# Fitting a nanobody to a Pvc16 N-terminal domain

An asparagine on one of the target's helices sits at the heart of this site, hydrogen bonding to the backbone of the nanobody's CDR1 loop. The target is a Pvc16 N-terminal domain-containing protein from Cytophagales, possibly just one domain of it. Every structure and binding outcome here is computed, and none is measured.

Target sequence: MVHEAIEFLKTALNNYLLQKIPDSTVTAPRVDYPKIDTDPPVFNLRTVNLMLINLEEERVLRPADPYAQVSSDGTHGSVSPPLSVILTLLFSAKFTDYQAALKHLSYTMQFFQSNHLFTPEDFPGMPDGIDKLTVEFQSLNNAQKNEIWSSLKVAYLPSVVYKLRMLVYQEDSTSSDTLVTQTSNQNTLLR

Starting nanobody: QVQLVESGGGSVQAGGSLRLSCAASGNTLFIYAMGWFRQAPGKEREGVAALKASDGKTYYADSVKGRFTVSLDNAKNTVYLQMNSLKPEDTALYYCAAVQKYPKDGYLDPEKYNYWGQGTQVTVSA

Folding the sequences together gives this model.
Amino acid sequence: MVHEAIEFLKTALNNYLLQKIPDSTVTAPRVDYPKIDTDPPVFNLRTVNLMLINLEEERVLRPADPYAQVSSDGTHGSVSPPLSVILTLLFSAKFTDYQAALKHLSYTMQFFQSNHLFTPEDFPGMPDGIDKLTVEFQSLNNAQKNEIWSSLKVAYLPSVVYKLRMLVYQEDSTSSDTLVTQTSNQNTLLR
Amino acid sequence: QVQLVESGGGSVQAGGSLRLSCAASGNTLFIYAMGWFRQAPGKEREGVAALKASDGKTYYADSVKGRFTVSLDNAKNTVYLQMNSLKPEDTALYYCAAVQKYPKDGYLDPEKYNYWGQGTQVTVSA
């Protein structure tokens, strides 16, 4: 789910930037992941580099009443509570021309201003098992920026940060096995 | 939704060349890949060539590798199939297709694609 959600947004933003800032010389991606096979990682030139810098679980509030699940027909095919996963995404523009870097960030911000709520009904290309994606600009103070760039050990690049909130629909309720076995091992992840 | 319109089909003698075009319109920002498929009479539809939108990586059927080239014009949202050294066995109805869902490794698998053009006929005479 995580890698597919990030790839979904990367593809869309890449297509947007290629359309808004055409370059007849380029078949290479305009949005891409940094190379992480070195320490520190290597950011791609002429690219908006996309990096996952944090992942958090957020529980969606629901009544935890197991007796509300019992049906009159005795079946226990319940759906697990929805899981909200928050992905903090860093978009870093690395260009030799600083104005080109800022231009790419400006269009990145415009893209997410217009494209910040995704559902499978409206976007059939969304990954399976995701009910909703929302994308929100994350304002960072100087301390937070320093923490990010210090941990990367890479020279500062012009960048923006977005939080991607992913509401996951769990489709494991059709198992003929006991619901207890599945929930007892998974409860620490769903809490 | 995505609409796909093919053009550039026709008749050519063996050894000749044709260039197919497929213009995409509608919600094109979320296209993950585009591909060319073909169906000869009495045969099943088969993958010919595909292009991944995010990085421009191309995929070819072994039967066309080295003869066909797929490319994308981002400004026009148009994918092309340059077909060189055409053979009579290349005679088929050629379709453009697009997918908005991550196809993993099935870039030449027609069942991975959910948007299709109407097709353009290519006929190669001996």
């Amino acid at each position: 789910m995580v890698h597919e959600a990030i790839e979904f947004l990367k593809t869309a933003l890449n297509n947007y930037l290629l359309q808004k800032i055409p370059d007849s010389t380029v078949t290479a991606p305009r949005v891409d992941y940094p190379k992480i096979d070195t320490d520190p990682p290597v950011f791609n030139l002429r690219t908006v580099n996309l990096m996952l810098i944090n992942l958090e679980e957020e529980r969606v509030l629901r009544p935890a009443d197991p007796y509300a699940q019992v049906s009159s027909d005795g079946t226990h095919g319940s759906v697990s509570p929805p899981l909200s996963v928050i992905l903090t995404l860093l978009f870093s523009a690395k260009f030799t021309d600083y104005q080109a870097a800022l231009k790419h960030l400006s269009y990145t911000m415009q893209f997410f201003q217009s494209n910040h709520l995704f559902t499978p009904e409206d976007f059939p290309g969304m990954p399976d098992g995701i009910d909703k994606l929302t994308v929100e600009f994350q304002s960072l103070n100087n301390a937070q920026k320093n923490e990010i760039w210090s941990s990367l050990k890479v020279a500062y690049l012009p960048s923006v940060v977005y939080k991607l909130r992913m509401l996951v629909y769990q489709e494991d309720s059709t198992s003929s096995d006991t619901l207890v076995t599945q929930t007892s091992n998974q409860n620490t992840l769903l809490r | 939704q995505v609409q796909l319109v093919e053009s550039g089909g026709g008749s050519v003698q063996a050894g000749g060349s044709l260039r197919l075009s497929c213009a995409a319109s509608g919600n094109t920002l979320f296209i993950y890949a585009m591909g060319w498929f073909r169906q000869a009479p009495g045969k099943e539809r088969e993958g010919v060539a595909a292009l991944k939108a995010s990085d421009g990586k191309t995929y070819y059927a072994d039967s066309v590798k080295g003869r066909f080239t797929v490319s994308l014009d981002n400004a026009k949202n148009t994918v092309y199939l340059q077909m060189n050294s055409l053979k009579p066995e290349d005679t088929a109805l050629y379709y453009c297709a697009a997918v908005q869902k991550y196809p993993k490794d099935g870039y030449l698998d027609p069942e991975k694609y959910n948007y299709w053009g109407q097709g353009t006929q290519v006929t190669v005479s001996a």

Numbering runs sequentially along each chain and follows no antibody scheme. Each candidate makes substitutions in the incumbent, the best nanobody so far, and is compared with it.

## CDR1 and CDR3 on the target surface

With Y32->K, is predicted binding to the target tightened or loosened?

Result: Greatly loosened, by the look of it. Binder Y32, in CDR1, rests against target E7 and T11. Lysine might seem a natural partner for the glutamate, but the candidate has no reliable modelled pose. A flexible, charged chain probably cannot replace the broad surface of the ring.

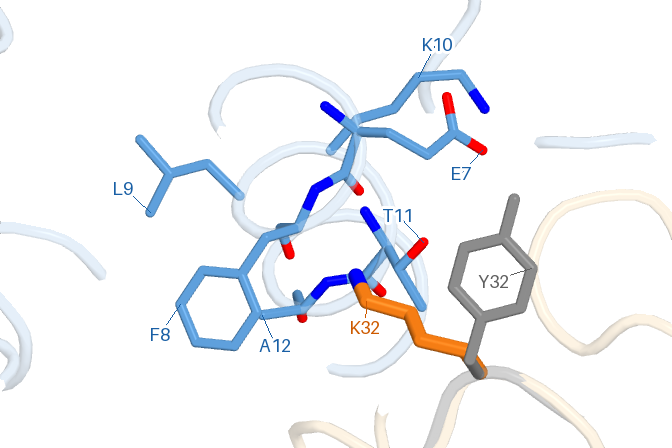
Y32->K overlaid on the incumbent's pose near target E7 and T11, with the old side chain gray, the new one orange and target residues blue. Each close-up shows one of several predicted models, with close polar atoms joined by dashes; the text follows the consensus of the predictions, so the two can differ.

Would you expect I31->V + Y32->E + Y102->F to destabilise the complex?

Result: Yes, it is predicted to be less stable. In the incumbent, the backbone of binder I31 bonds to target N15, and Y102 in CDR3 lies against target E4. The new contacts are uncertain. Trading the Y32 ring for a negative charge beside target E7 may hurt, though either accompanying substitution could contribute.

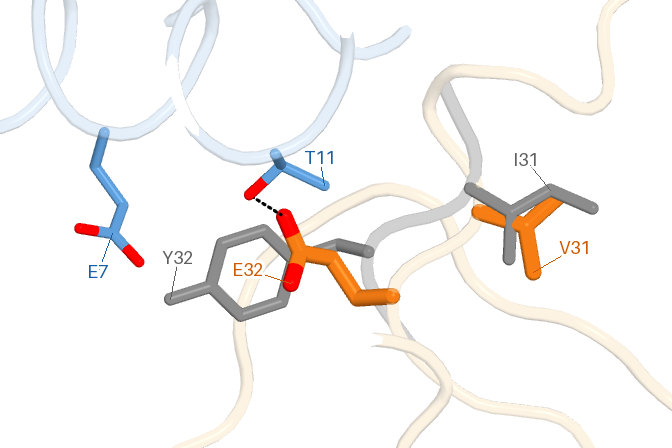
Y32->E and I31->V with target E7 and T11.

Suppose Y32->R + K101->Y were present. Would the nanobody become a poorer binder?

Result: Yes, a far poorer one in the prediction, with no dependable pose. The Y32 ring is gone again. Binder K101, in CDR3, touches target G125 and forms a salt bridge with target D128, a pairing that neutral tyrosine cannot make. Either loss could matter.

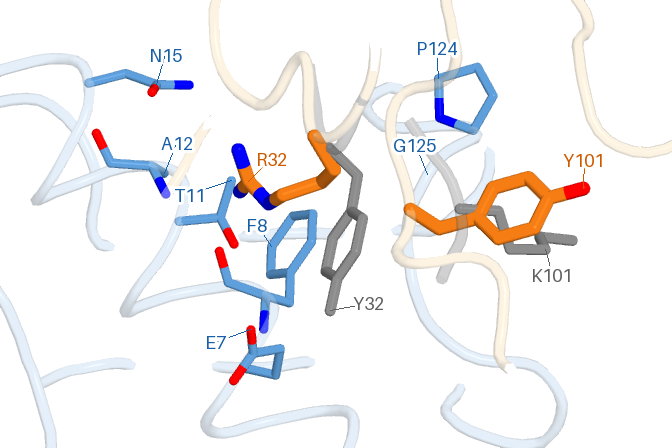
Y32->R and K101->Y overlaid on the incumbent's pose, with target E7, T11, P124 and G125.

How does T28->S + F30->L + K101->L stack up against the incumbent on binding?

Result: It is predicted to fall far behind. Binder T28 only grazes target N15 and Q19, but F30 nestles among target F8, A12, F118 and F123. Leucine offers that aromatic patch less surface, and at position 101 it gives up the salt bridge. Both are plausible costs, although no clear pose emerges to check them.

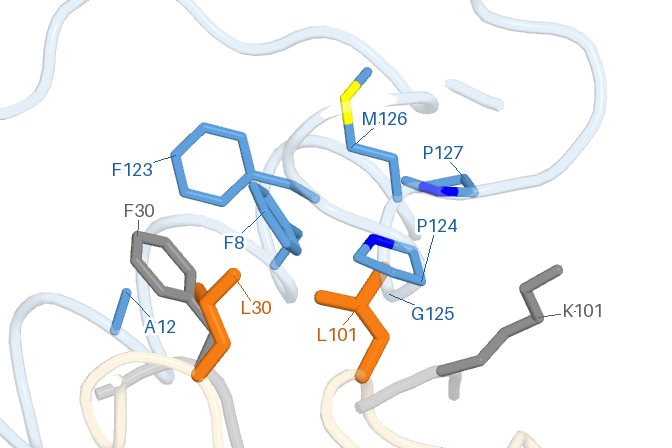
F30->L and K101->L overlaid on the incumbent's pose, with target F8, A12, F123 and G125.

## CDR1 and CDR2 along the helix

Is L29->G + I31->K + D55->Y a good idea or a bad idea for binding?

Result: A bad idea, as predicted binding drops sharply and the pose becomes uncertain. Binder L29 lies against target N15 and Y16 and, like I31, bonds to N15 through its backbone. Glycine removes the side chain and may slacken the loop. Meanwhile, position 31 gains a charge, and a bulky ring replaces the CDR2 aspartate touching target P29.

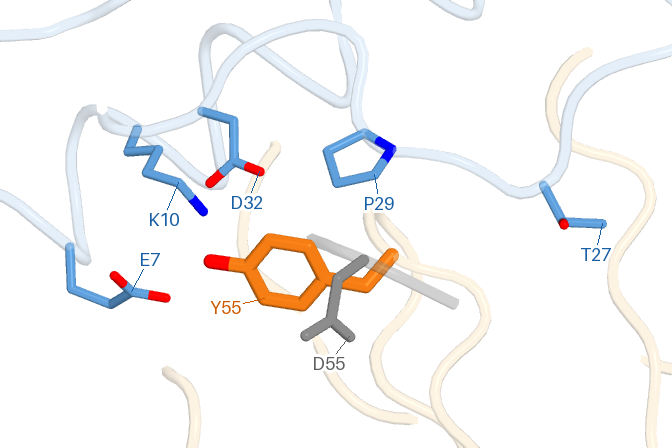
D55->Y overlaid on the incumbent's pose, with target K10, T27 and P29.

With I31->H + D55->Y, is modelled binding tightened or loosened?

Result: Much loosened, it appears, even with binder L29 intact. No convincing pose is found. Histidine could disturb the backbone bond from position 31 to target N15, or tyrosine could crowd target P29. This pair does not separate the two possibilities.

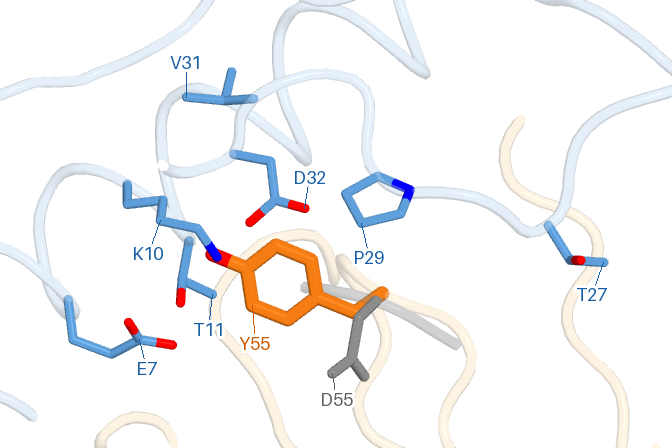
D55->Y overlaid on the incumbent's pose, with target K10, P29 and V31.

Would you expect I31->M + Y32->W + A53->G to destabilise the complex?

Result: Yes, severely, according to the prediction, which leaves the nanobody's placement unresolved. Tryptophan keeps a ring at position 32, but may be too large for the spot against target E7 and T11. Methionine removes the branching at position 31, and glycine adds flexibility where CDR2's A53 skims target T11, N14 and N15. The blame cannot be divided.

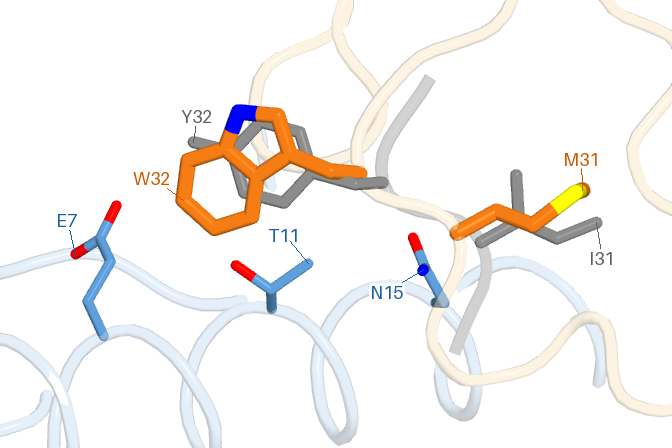
Y32->W and I31->M with target E7, T11 and N15.

Suppose F30->Q + D55->E + Y102->F were present. Would the nanobody become a poorer binder?

Result: Yes, it is expected to be much poorer, and its pose is unreliable. The substitutions beside target P29 and E4 are chemically mild, adding a methylene and removing a hydroxyl. The likeliest culprit is glutamine, which brings a polar amide to the target's phenylalanines, but it is not tested alone.

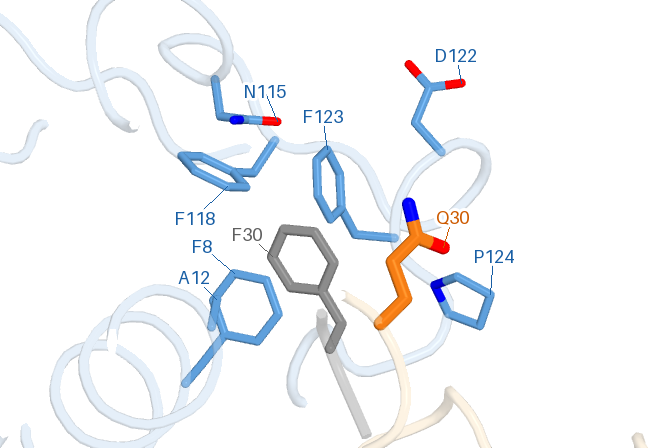
F30->Q with target F8, A12, F118 and F123.

## CDR1 and the target's aromatic residues

How does L29->I stack up against the incumbent on binding?

Result: It is predicted to come out ahead, and becomes the incumbent. Isoleucine keeps leucine's backbone bond to target N15 and its packing against N15 and Y16, and also reaches target F111. Elsewhere, binder T28 gains a hydrogen bond to target Q19, and binder S54 settles against target T11. Moving the branch closer to the backbone seems to seat the loop better without adding bulk.

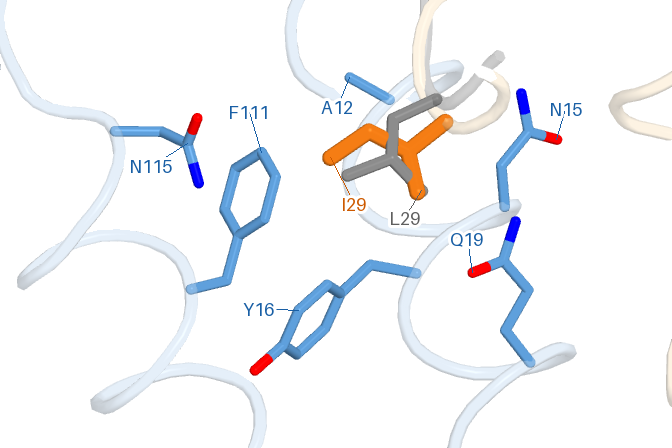
L29->I with target N15, Y16, Q19 and F111.

Is F30->W + P103->L a good idea or a bad idea for binding?

Result: A good idea, since predicted affinity rises, and both substitutions are carried forward. Tryptophan retains the contacts with target F8, A12, F118 and F123 and extends to F111 and N115. Binder Y102 also picks up target E7. The larger ring probably fills the patch more fully. Position 103 has no lasting target contact before or after, but replacing its proline could help by reshaping CDR3.

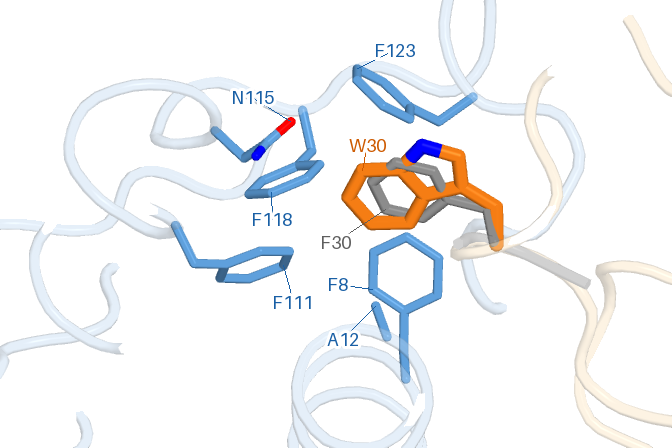
F30->W with target F8, A12, F111, N115, F118 and F123.

With W30->Y + I31->H, is predicted binding tightened or loosened?

Result: Loosened a great deal, by the look of it, with no trustworthy pose. Tyrosine is smaller than tryptophan and brings a hydroxyl to a largely nonpolar patch. Histidine again replaces the isoleucine whose backbone bonds to target N15, so the loss cannot be pinned on position 30.

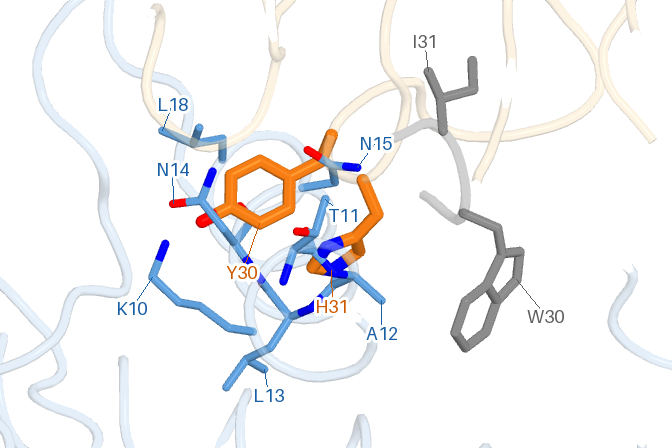
W30->Y and I31->H overlaid on the incumbent's pose, with target T11, A12, N14 and N15.

## The edges of the site

Would you expect T28->Q + Y102->L to destabilise the complex?

Result: Yes, the predicted loss of stability is large. Glutamine gives up threonine's hydrogen bond to target Q19 and merely brushes target N15. Leucine touches target E7 and F8, where tyrosine covered E4 and E7. Binder A53 also loses a backbone bond to target N14, and framework N77 loses its bond to target Q19. These scattered losses suggest that the whole nanobody shifts.

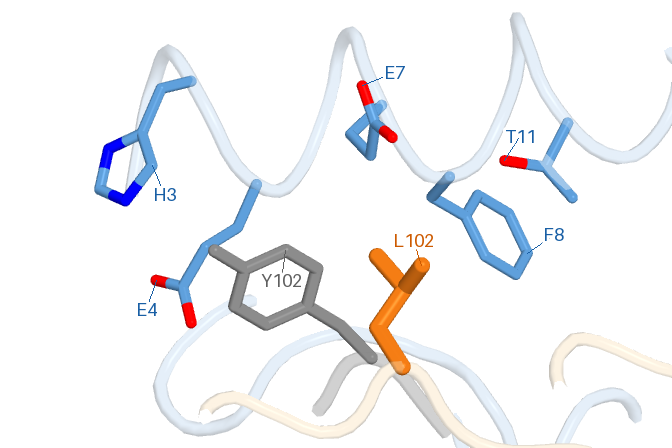
Y102->L with target E4, E7 and F8.

Suppose G56->R + K104->D + N114->T were present. Would the nanobody become a poorer binder?

Result: No, it is predicted to be a better one, and the new incumbent keeps all three. Arginine reaches from CDR2 to target T27, where glycine made no lasting contact, and binder Y102 adds contact with target H3. CDR3 positions 104 and 114 have no stable hold on the target before or after. Any effect of theirs is presumably indirect, and no single substitution can claim the gain.

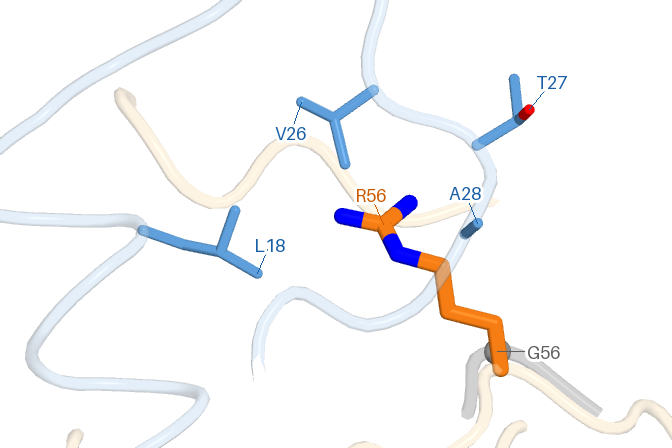
G56->R with target V26, T27 and A28.

How does I31->Q + S54->F + K101->S stack up against the incumbent on binding?

Result: Far behind in the prediction, with its contacts unresolved. By now, binder S54 hydrogen bonds to target E7, bonds through backbone to target K10 and rests on target T11. Phenylalanine lacks the hydroxyl and may not fit so close to the helix. Serine at position 101 also forfeits the salt bridge to target D128, while glutamine may unsettle position 31 beside target N15.

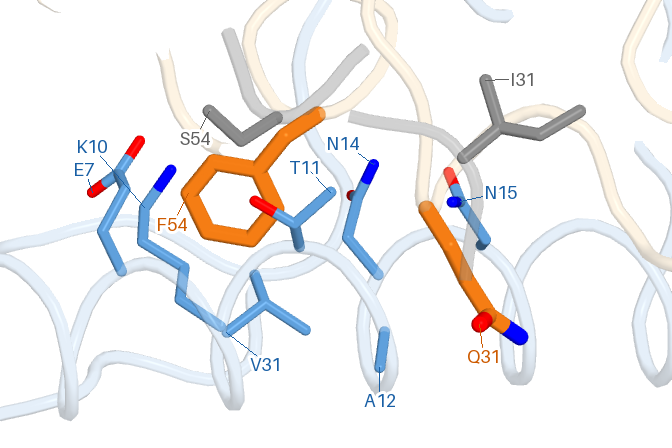
S54->F and I31->Q overlaid on the incumbent's pose, with target E7, K10, T11 and N15.

Is T28->N + S54->F + Y102->S a good idea or a bad idea for binding?

Result: A bad idea, with a steep fall in predicted binding and no settled pose. Phenylalanine again takes the serine's snug position. Asparagine may not reproduce the bond from binder T28 to target Q19, and serine is too small to span target H3, E4 and E7 as Y102 does. Any of these could contribute.

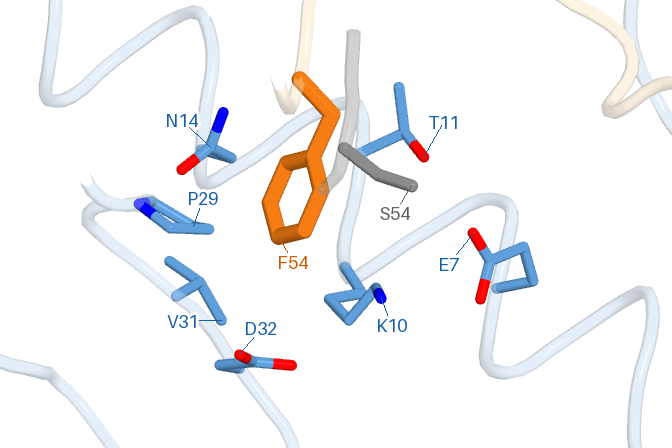
S54->F with target E7, K10 and T11.

With R56->S, is modelled binding tightened or loosened?

Result: Seemingly neither, so the incumbent keeps its arginine. Serine only just reaches target T27, which arginine lies against. That contact therefore appears dispensable, and the earlier gain probably did not depend on a long, positive side chain here.

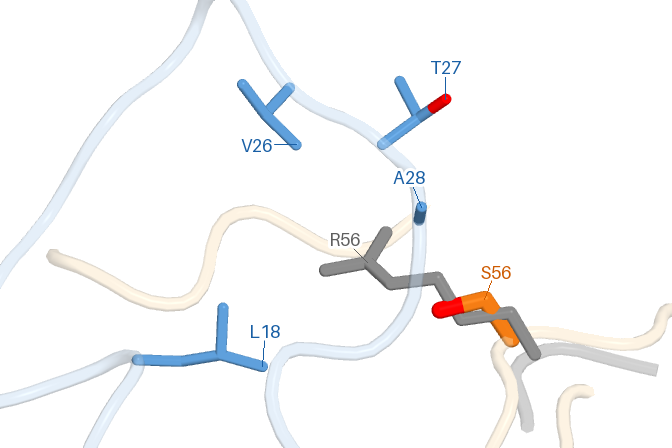
R56->S with target V26, T27 and A28.

## What this target wants

The best design carries L29->I + F30->W + G56->R + P103->L + K104->D + N114->T. It is predicted to bind far better than the starting nanobody, and its interface is modelled with confidence.

Final nanobody: QVQLVESGGGSVQAGGSLRLSCAASGNTIWIYAMGWFRQAPGKEREGVAALKASDRKTYYADSVKGRFTVSLDNAKNTVYLQMNSLKPEDTALYYCAAVQKYLDDGYLDPEKYTYWGQGTQVTVSA

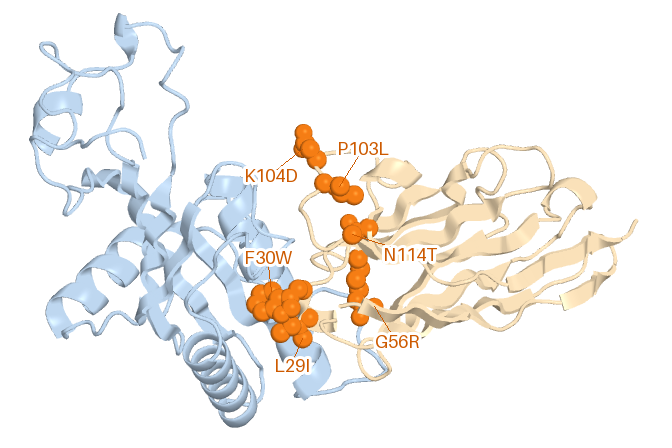
The final complex, with the target pale blue, the binder pale orange and side chains that differ from the start as orange spheres.

The predictions favor an interface centred on CDR1. Binder position 29 suits isoleucine against target N15 and Y16, and position 30 suits a large aromatic, tryptophan, among target F8, F111, F118 and F123. They favor keeping I31, with its backbone bond to target N15, and Y32 against target E7 and T11.

Around this core, the favored design uses short polar side chains, with binder T28 and N77 bonding to target Q19 and binder S54 to target E7. Binder K52 and K101 supply positive charges for target E7 and D128, while the ring of binder Y102 covers target H3, E4 and E7. Position 56 accepts arginine or serine.

The predictions argue against lysine at position 32 most directly. They also discourage smaller or polar residues at 30, replacements for I31, bulky rings at 54 or 55, and loss of the charge at 101 or the ring at 102. Those warnings are less certain, because each comes from substitutions made in combination.